Client: The target is a Wzt C-terminal domain-containing protein from unclassified Candidatus Melainabacteria, possibly just one domain of it. Where does my 79-residue minibinder sit on it?

Target sequence: MVSPSLLPRHNIGAICSQVSFDKVTHAVHLLNIQNVFQTPTLPATLSQFVVANQWTNAQGNFLQQLEIYTPSGQLLAERKNQFTITSSPPISCHWCIDSFSMMLTLRETGVYFVTISIGRLEGPMESVCNIPFECRLVPVQSAG

Starting binder: MEEKLIATLTIDEAIEYLKKLKEEYPDDKEAQMDANTAIAYYEAGMADYYPGQLFKVNFKDGTKLTLRFKDGKIEIYKR

A model of the two together, with the target as the first chain:
């Protein structure tokens, strides 16, 4: 059964330091996937923070919305991605990459959330994923 | 209201264009994040494999750019 309102399936969501792409194999590499960020002081600006999301099993024009919420529930950041998937199912995919490196300043300890939503252009957005990450204060350590 | 094509660049030229644009708007946090996202994608080499990705860079002064991959190049539109 095919629905004209079908949305792509969210297959992978990750917070990483960097994305690389192998031009020979076409593999997407998510480097240093992590969900805990330690800092000796606040506020702290994260030097490497990239969010990668893979969307599969659809063809058409879509909009991804990404929101980052603080532990207290405030909106810290928001990004939108418009993309088209032209390849046919069953193995059609698209990667959205959103870089926040050197741009995301944490002011609270606790658990943050990266919320991912998807929709057709000018259609309603549907929330599909929450990726948690934690900010922890740690004492200054011996120089390594 | 209408988008106007202002440049057609190679991927490397688009990266440099965006980097220079970030230098012109150092305090525009949203434009910095918009530009960084496009740069990360282009530097990763993903544009020709996922050609349907659009990137928008929105400036505080109201200027809006749209970057689109077409025929091996990056087209930049201004609104």

Consultant: On a surface made mostly of strands. The binder's second helix lies against target R79, I97, S99, F100 and M103. The following loop covers target F21, H94 and W95 and makes backbone hydrogen bonds with Q82 and T84. All structures and binding outcomes here are computed predictions, not measurements.

Client: What happens with D34→Y + F55→T?

Consultant: That candidate is expected to hurt binding badly. Binder D34, in the second helix, forms a salt bridge with target R79, while F55, in the second strand, only grazes target N81. The edited binder cannot be placed reliably. Losing the charge pair is a plausible cause, though removing the phenylalanine could also unsettle the binder's fold.

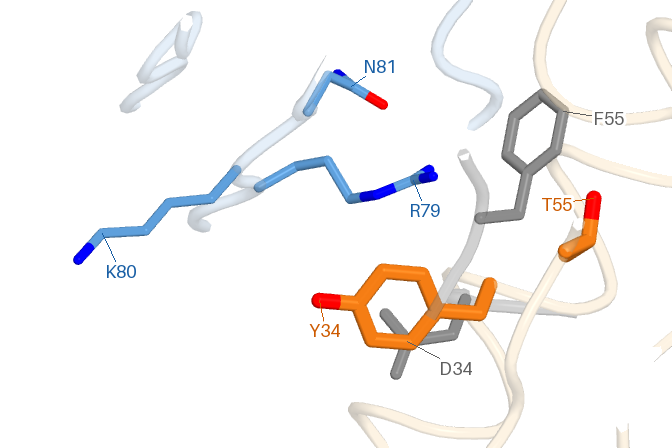
D34→Y + F55→T near target R79, K80 and N81, with old side chains gray, new ones orange and target residues blue. Dashes in these pictures mark polar contacts in a single prediction; the description keeps to bonds found in a majority of the models.

Client: And A40→K?

Consultant: It too is expected to hurt greatly. Binder A40 sits on the second helix, just reaching target I97 and S99, and with lysine no dependable complex emerges. A long, charged side chain may be hard to accommodate beside the nonpolar I97.

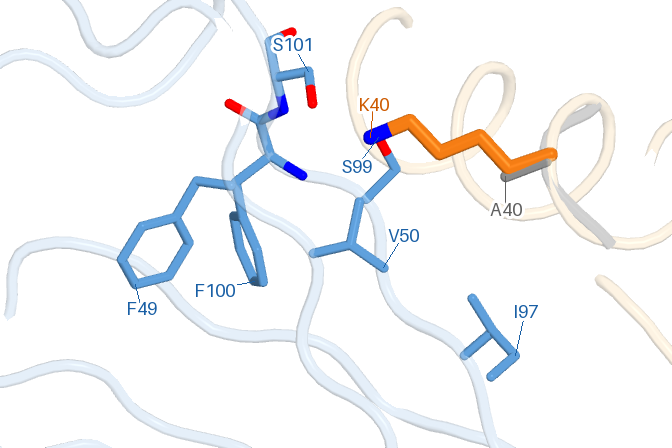
A40→K laid onto the earlier design's pose, with target residues including I97, S99 and F100.

Client: What about A40→I?

Consultant: This is expected to help, and it becomes the running best. Isoleucine touches target I97 and S99 as lightly as alanine does, while elsewhere binder K29 comes to rest against target M103. A branched nonpolar group may adjust how the helix sits, but the local contacts don't explain the gain.

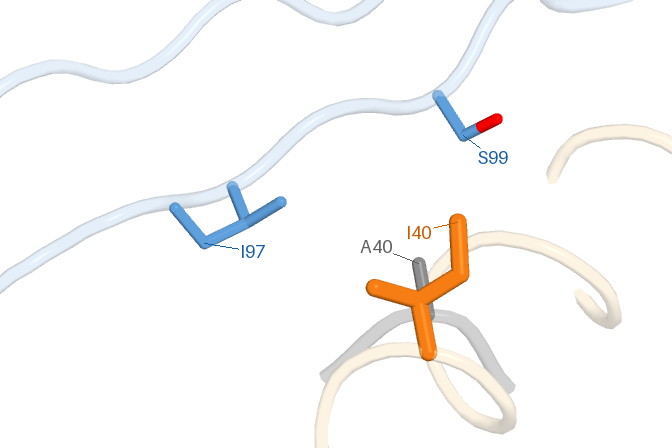
A40→I beside target I97 and S99.

Client: With I40 in place, how does G45→R + L54→F fare?

Consultant: The pair is expected to hurt severely. In the binder's loop, G45 skims target F21 and K23, and L54 lies against target Q82, their backbones hydrogen-bonded. The candidate has no trustworthy placement. Either bulkier side chain might distort the loop, but their effects can't be separated.

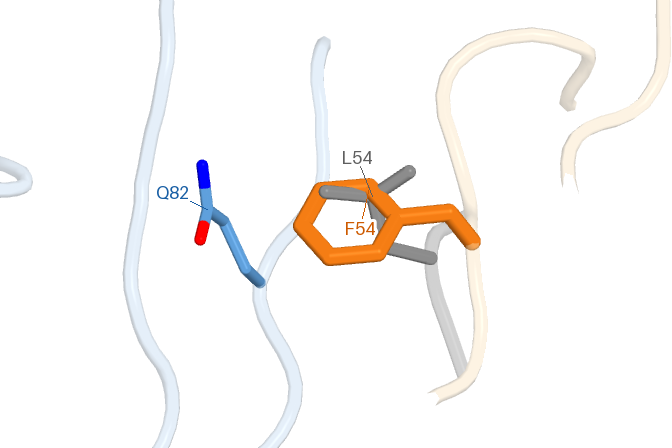
L54→F beside target Q82.

Client: What does M46→F do?

Consultant: It is expected to hurt. Binder M46, in the loop, nestles against target F21, W95 and I97. Phenylalanine keeps those neighbors and adds V19 and V28. Touching more need not mean fitting better: flexible methionine probably follows this hydrophobic patch more comfortably than a rigid ring.

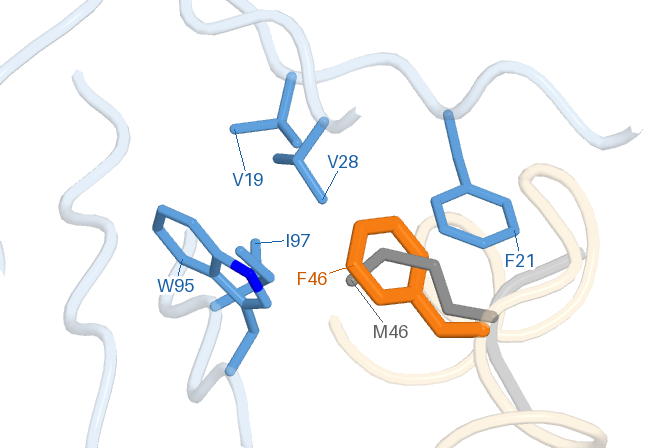
M46→F among target V19, F21, V28, W95 and I97.

Client: And Q53→H, in the same loop?

Consultant: That is expected to hurt a great deal. Binder Q53 hydrogen-bonds to target N81 and H94 and leans on H94. Histidine retains all this and also presses against N81 and C96, so no lost contact explains the drop. Glutamine's reach and flexibility may give better bond geometry.

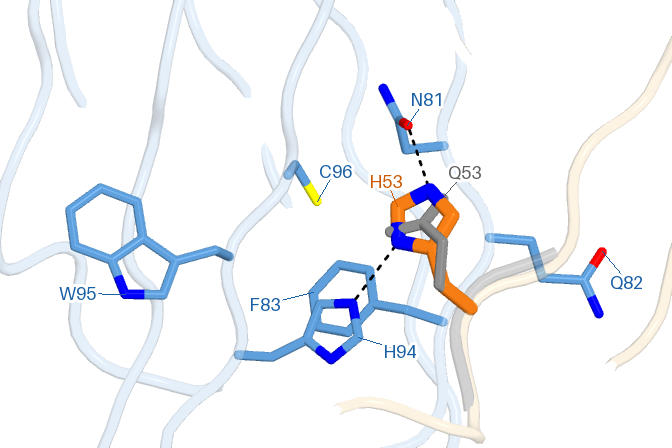
Q53→H with target residues including N81, H94 and C96.

Client: How about M33→V + K60→E?

Consultant: Together they are expected to hurt sharply. On the binder's second helix, M33 meets target F100 and M103, whereas valine here reaches only M103. Binder position 60 has no lasting target contact with either side chain, yet reversing its charge could matter indirectly. Neither edit can take the blame alone.

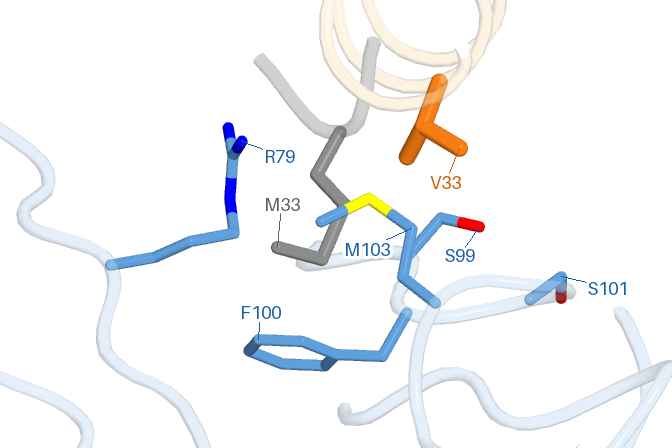
M33→V near target R79, F100 and M103.

Client: What comes of A44→V + K73→R?

Consultant: This candidate is expected to help, so both edits join I40 in the running best. Binder A44, on the second helix, only brushes target F21 and K23, while valine settles against S20 and F21. Binder position 73, in the fourth strand, makes no consistent contact either way. Elsewhere, binder K56 gains a hydrogen bond to target Q82, and binder K29 eases off target M103. Fuller nonpolar packing at F21 is a reasonable explanation, though the valine isn't tested alone.

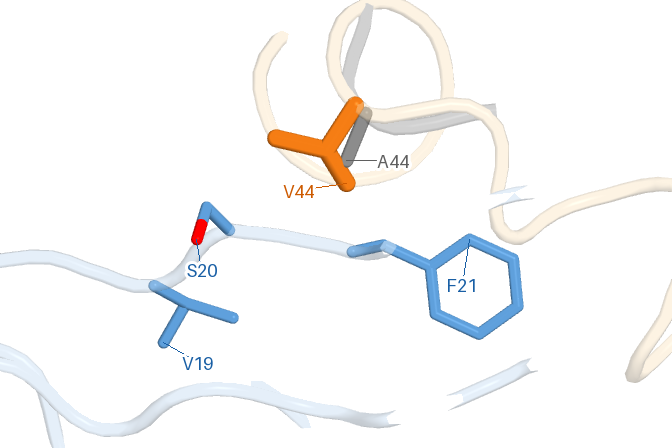
A44→V beside target V19, S20 and F21.

Client: And G45→Q + Q53→M?

Consultant: These are expected to hurt heavily. No reliable binding arrangement emerges. Methionine cannot reproduce the side-chain hydrogen bonds from binder Q53 to target N81 and H94, and replacing binder G45 may restrict the loop near target F21 and K23. Either could be responsible.

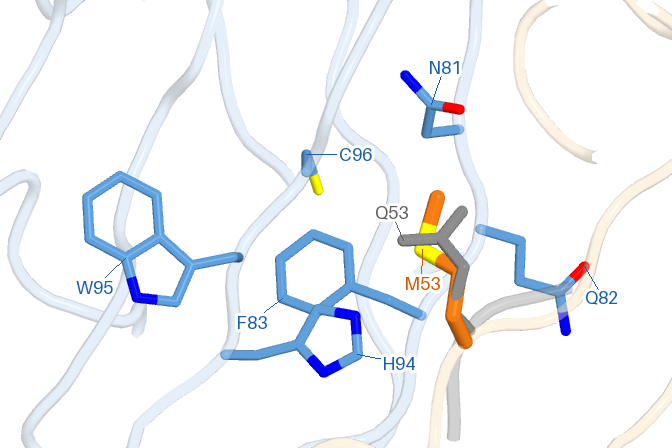
Q53→M with target residues including N81, H94 and W95.

Client: What about M33→W + Q53→N?

Consultant: It is expected to hurt by a wide margin. Tryptophan keeps target F100 and M103 and spreads onto A77 and R79, but a hydrogen bond from the binder's backbone to R79 disappears. The shorter asparagine holds target H94 and loses N81. Although binder I40 now meets target S99, the hydrogen bonds from binder Y41 to the target's W95 backbone and from binder K56 to target Q82 are gone, suggesting that the pair shifts the wider interface.

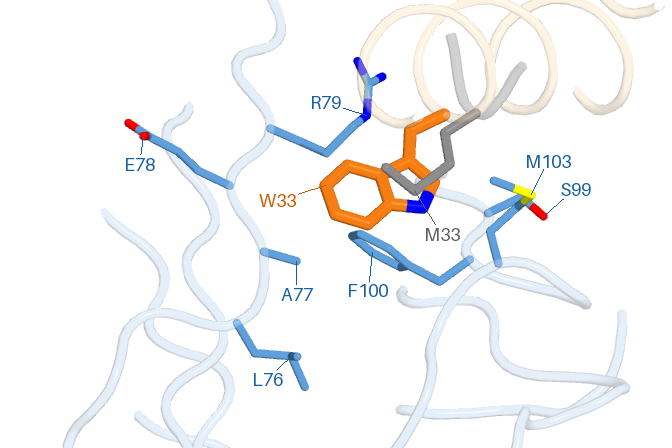
M33→W with target residues including A77, R79, F100 and M103.

Client: How does M33→V + I40→V do?

Consultant: The combination is expected to help, and both edits carry forward. Binder V33 gives up the backbone hydrogen bond to target R79 but lies against R79, F100 and M103, and binder T37 also comes against R79. Binder V40, like isoleucine, just grazes target I97 and S99. Smaller side chains may let the helix seat more snugly. Since M33→V also appears in the poor candidate with K60→E, the accompanying residues evidently matter.

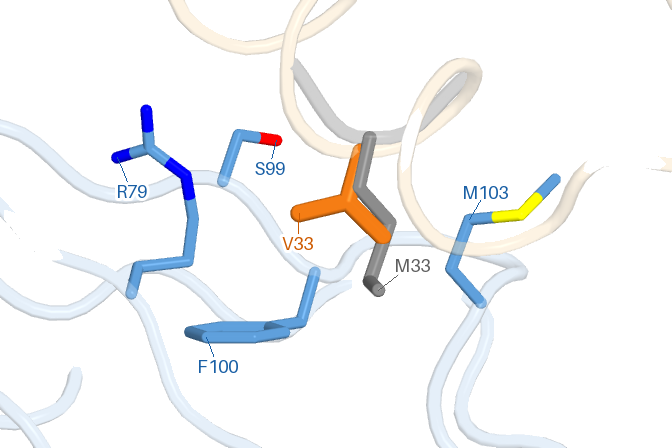
M33→V beside target R79, S99, F100 and M103.

Client: From there, D34→Y + Y49→L?

Consultant: That is expected to hurt badly. The edits remove the acid that pairs with target R79 and the loop's aromatic ring against target F21 and H26, leaving no credible docked structure. Both candidates containing D34→Y behave this way, which points toward the salt bridge without isolating it.

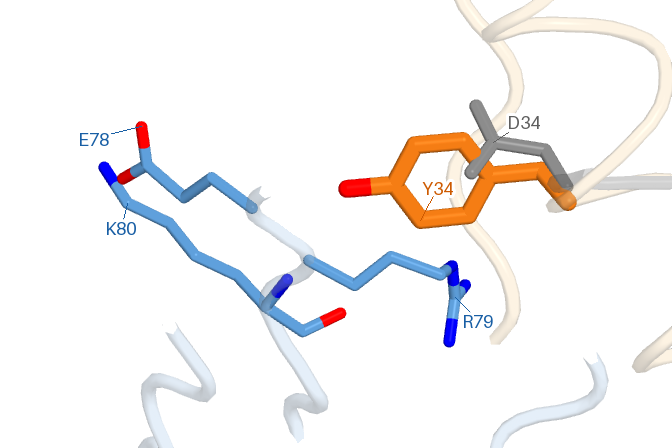
D34→Y laid onto the earlier design's pose, near target E78, R79 and K80.

Client: What of T37→Q?

Consultant: Glutamine there is expected to hurt. Like threonine, it reaches from the binder's second helix to touch target R79 and hydrogen-bond to the S99 backbone, so the contacts leave the result unexplained. Perhaps holding a longer side chain still costs more for the same interactions.

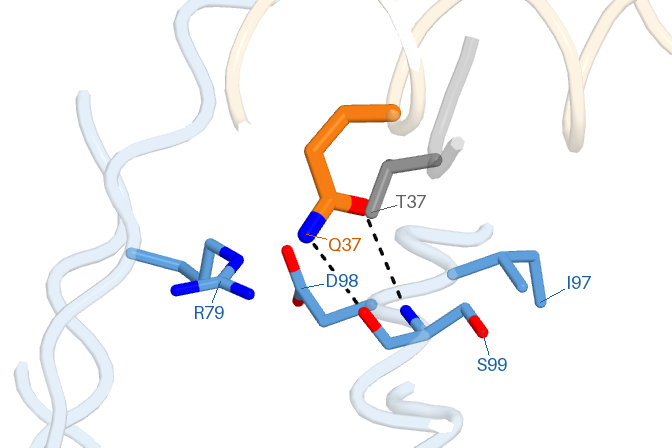
T37→Q near target R79, I97, D98 and S99.

Client: And G52→K?

Consultant: It is expected to hurt severely. In the binder's loop, G52 makes a backbone-to-backbone hydrogen bond with target T84, which lysine trades for simple contact. Binder Y41 also loses its bond to target W95, and binder Y50 leaves target C93. Glycine probably permits a backbone shape that side chains disfavor.

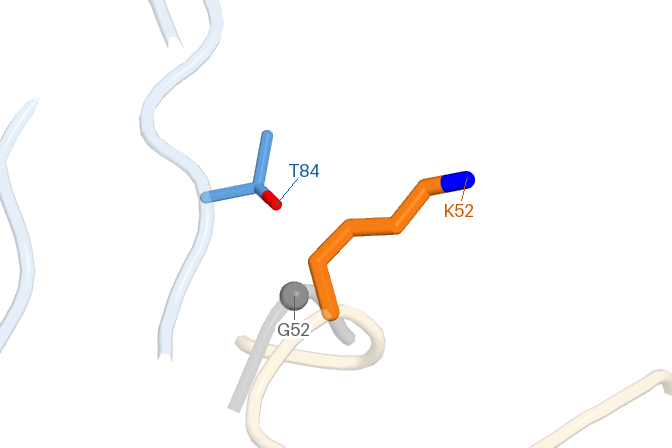
G52→K beside target T84.

Client: How about K29→Q + D34→E?

Consultant: This pair is expected to hurt. On the binder's second helix, Q29 turns a faint contact with target M103 into a hydrogen bond to its backbone, and E34 keeps the salt bridge to target R79 while lying against it. However, binder V33 loses touch with R79. The longer acid may reposition that arginine, though either edit could contribute.

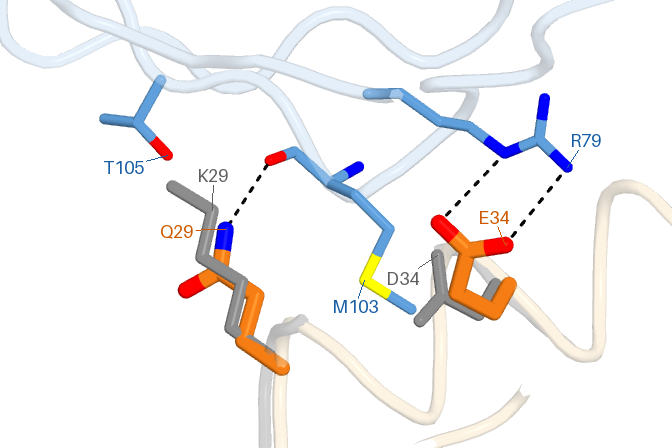
K29→Q + D34→E with target R79, M103 and T105.

Client: What does Y49→D do?

Consultant: It is expected to leave binding about unchanged, so the running best keeps Y49. Aspartate still touches target F21 and H26 from the loop and adds a hydrogen bond to H26. That polar interaction may offset the loss of the aromatic ring.

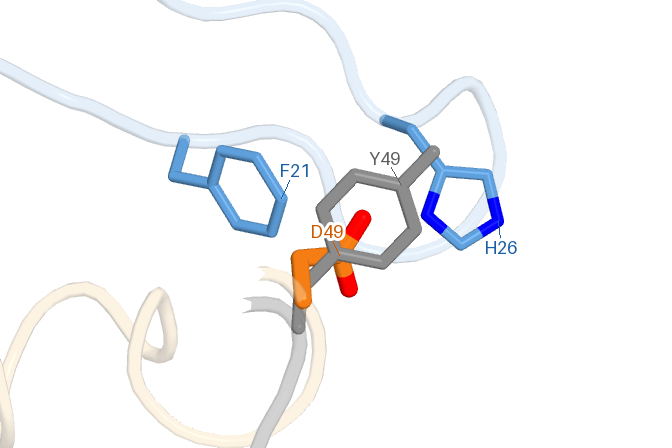
Y49→D beside target F21 and H26.

Client: And G52→Y?

Consultant: Tyrosine is expected to hurt greatly. It rests on target T84 and T86, but the backbone hydrogen bond to T84 vanishes, as with lysine. Such different side chains causing the same loss suggests that glycine itself matters.

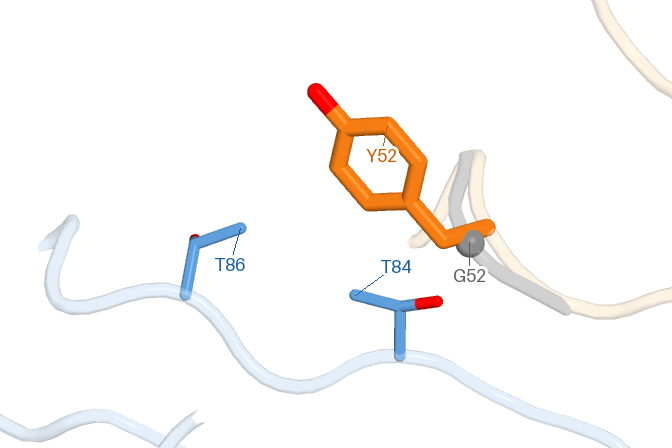
G52→Y beside target T84 and T86.

Client: Which design comes out best overall?

Consultant: The one carrying M33→V + A40→V + A44→V + K73→R relative to the start. Together these edits are expected to help greatly, and the interface is predicted with confidence.

Final binder: MEEKLIATLTIDEAIEYLKKLKEEYPDDKEAQVDANTAIVYYEVGMADYYPGQLFKVNFKDGTKLTLRFKDGRIEIYKR

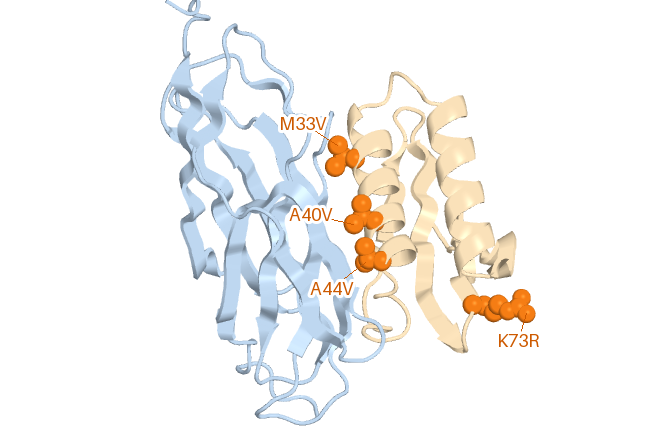
The whole final complex, with the target pale blue, the binder pale orange and side chains that differ from the start as orange spheres.

Client: So what does this target want from a binder?

Consultant: Along the binder's helix, the predictions favor compact side chains: valine at 33 against target R79, F100 and M103, a modest nonpolar residue at 40, and valine at 44 against target F21, though these valines are only assessed in combinations. They also favor aspartate at 34 for the R79 salt bridge and threonine at 37 for the target's S99 backbone.

In the binder's loop, they favor flexible methionine at 46 on the hydrophobic patch, glycine at 52 for backbone pairing with target T84, and glutamine at 53 bridging target N81 and H94. Binder Y41, Y50 and L54 also carry the modelled interface, though none is varied alone, while position 49 accepts tyrosine or aspartate.

The predictions argue against lysine at 40, phenylalanine at 46, longer side chains at 34 or 37 and replacing G52 or Q53, and less certainly against enlarging G45. On this surface, extra contacts often fail to improve predicted binding, and fit appears to count for more.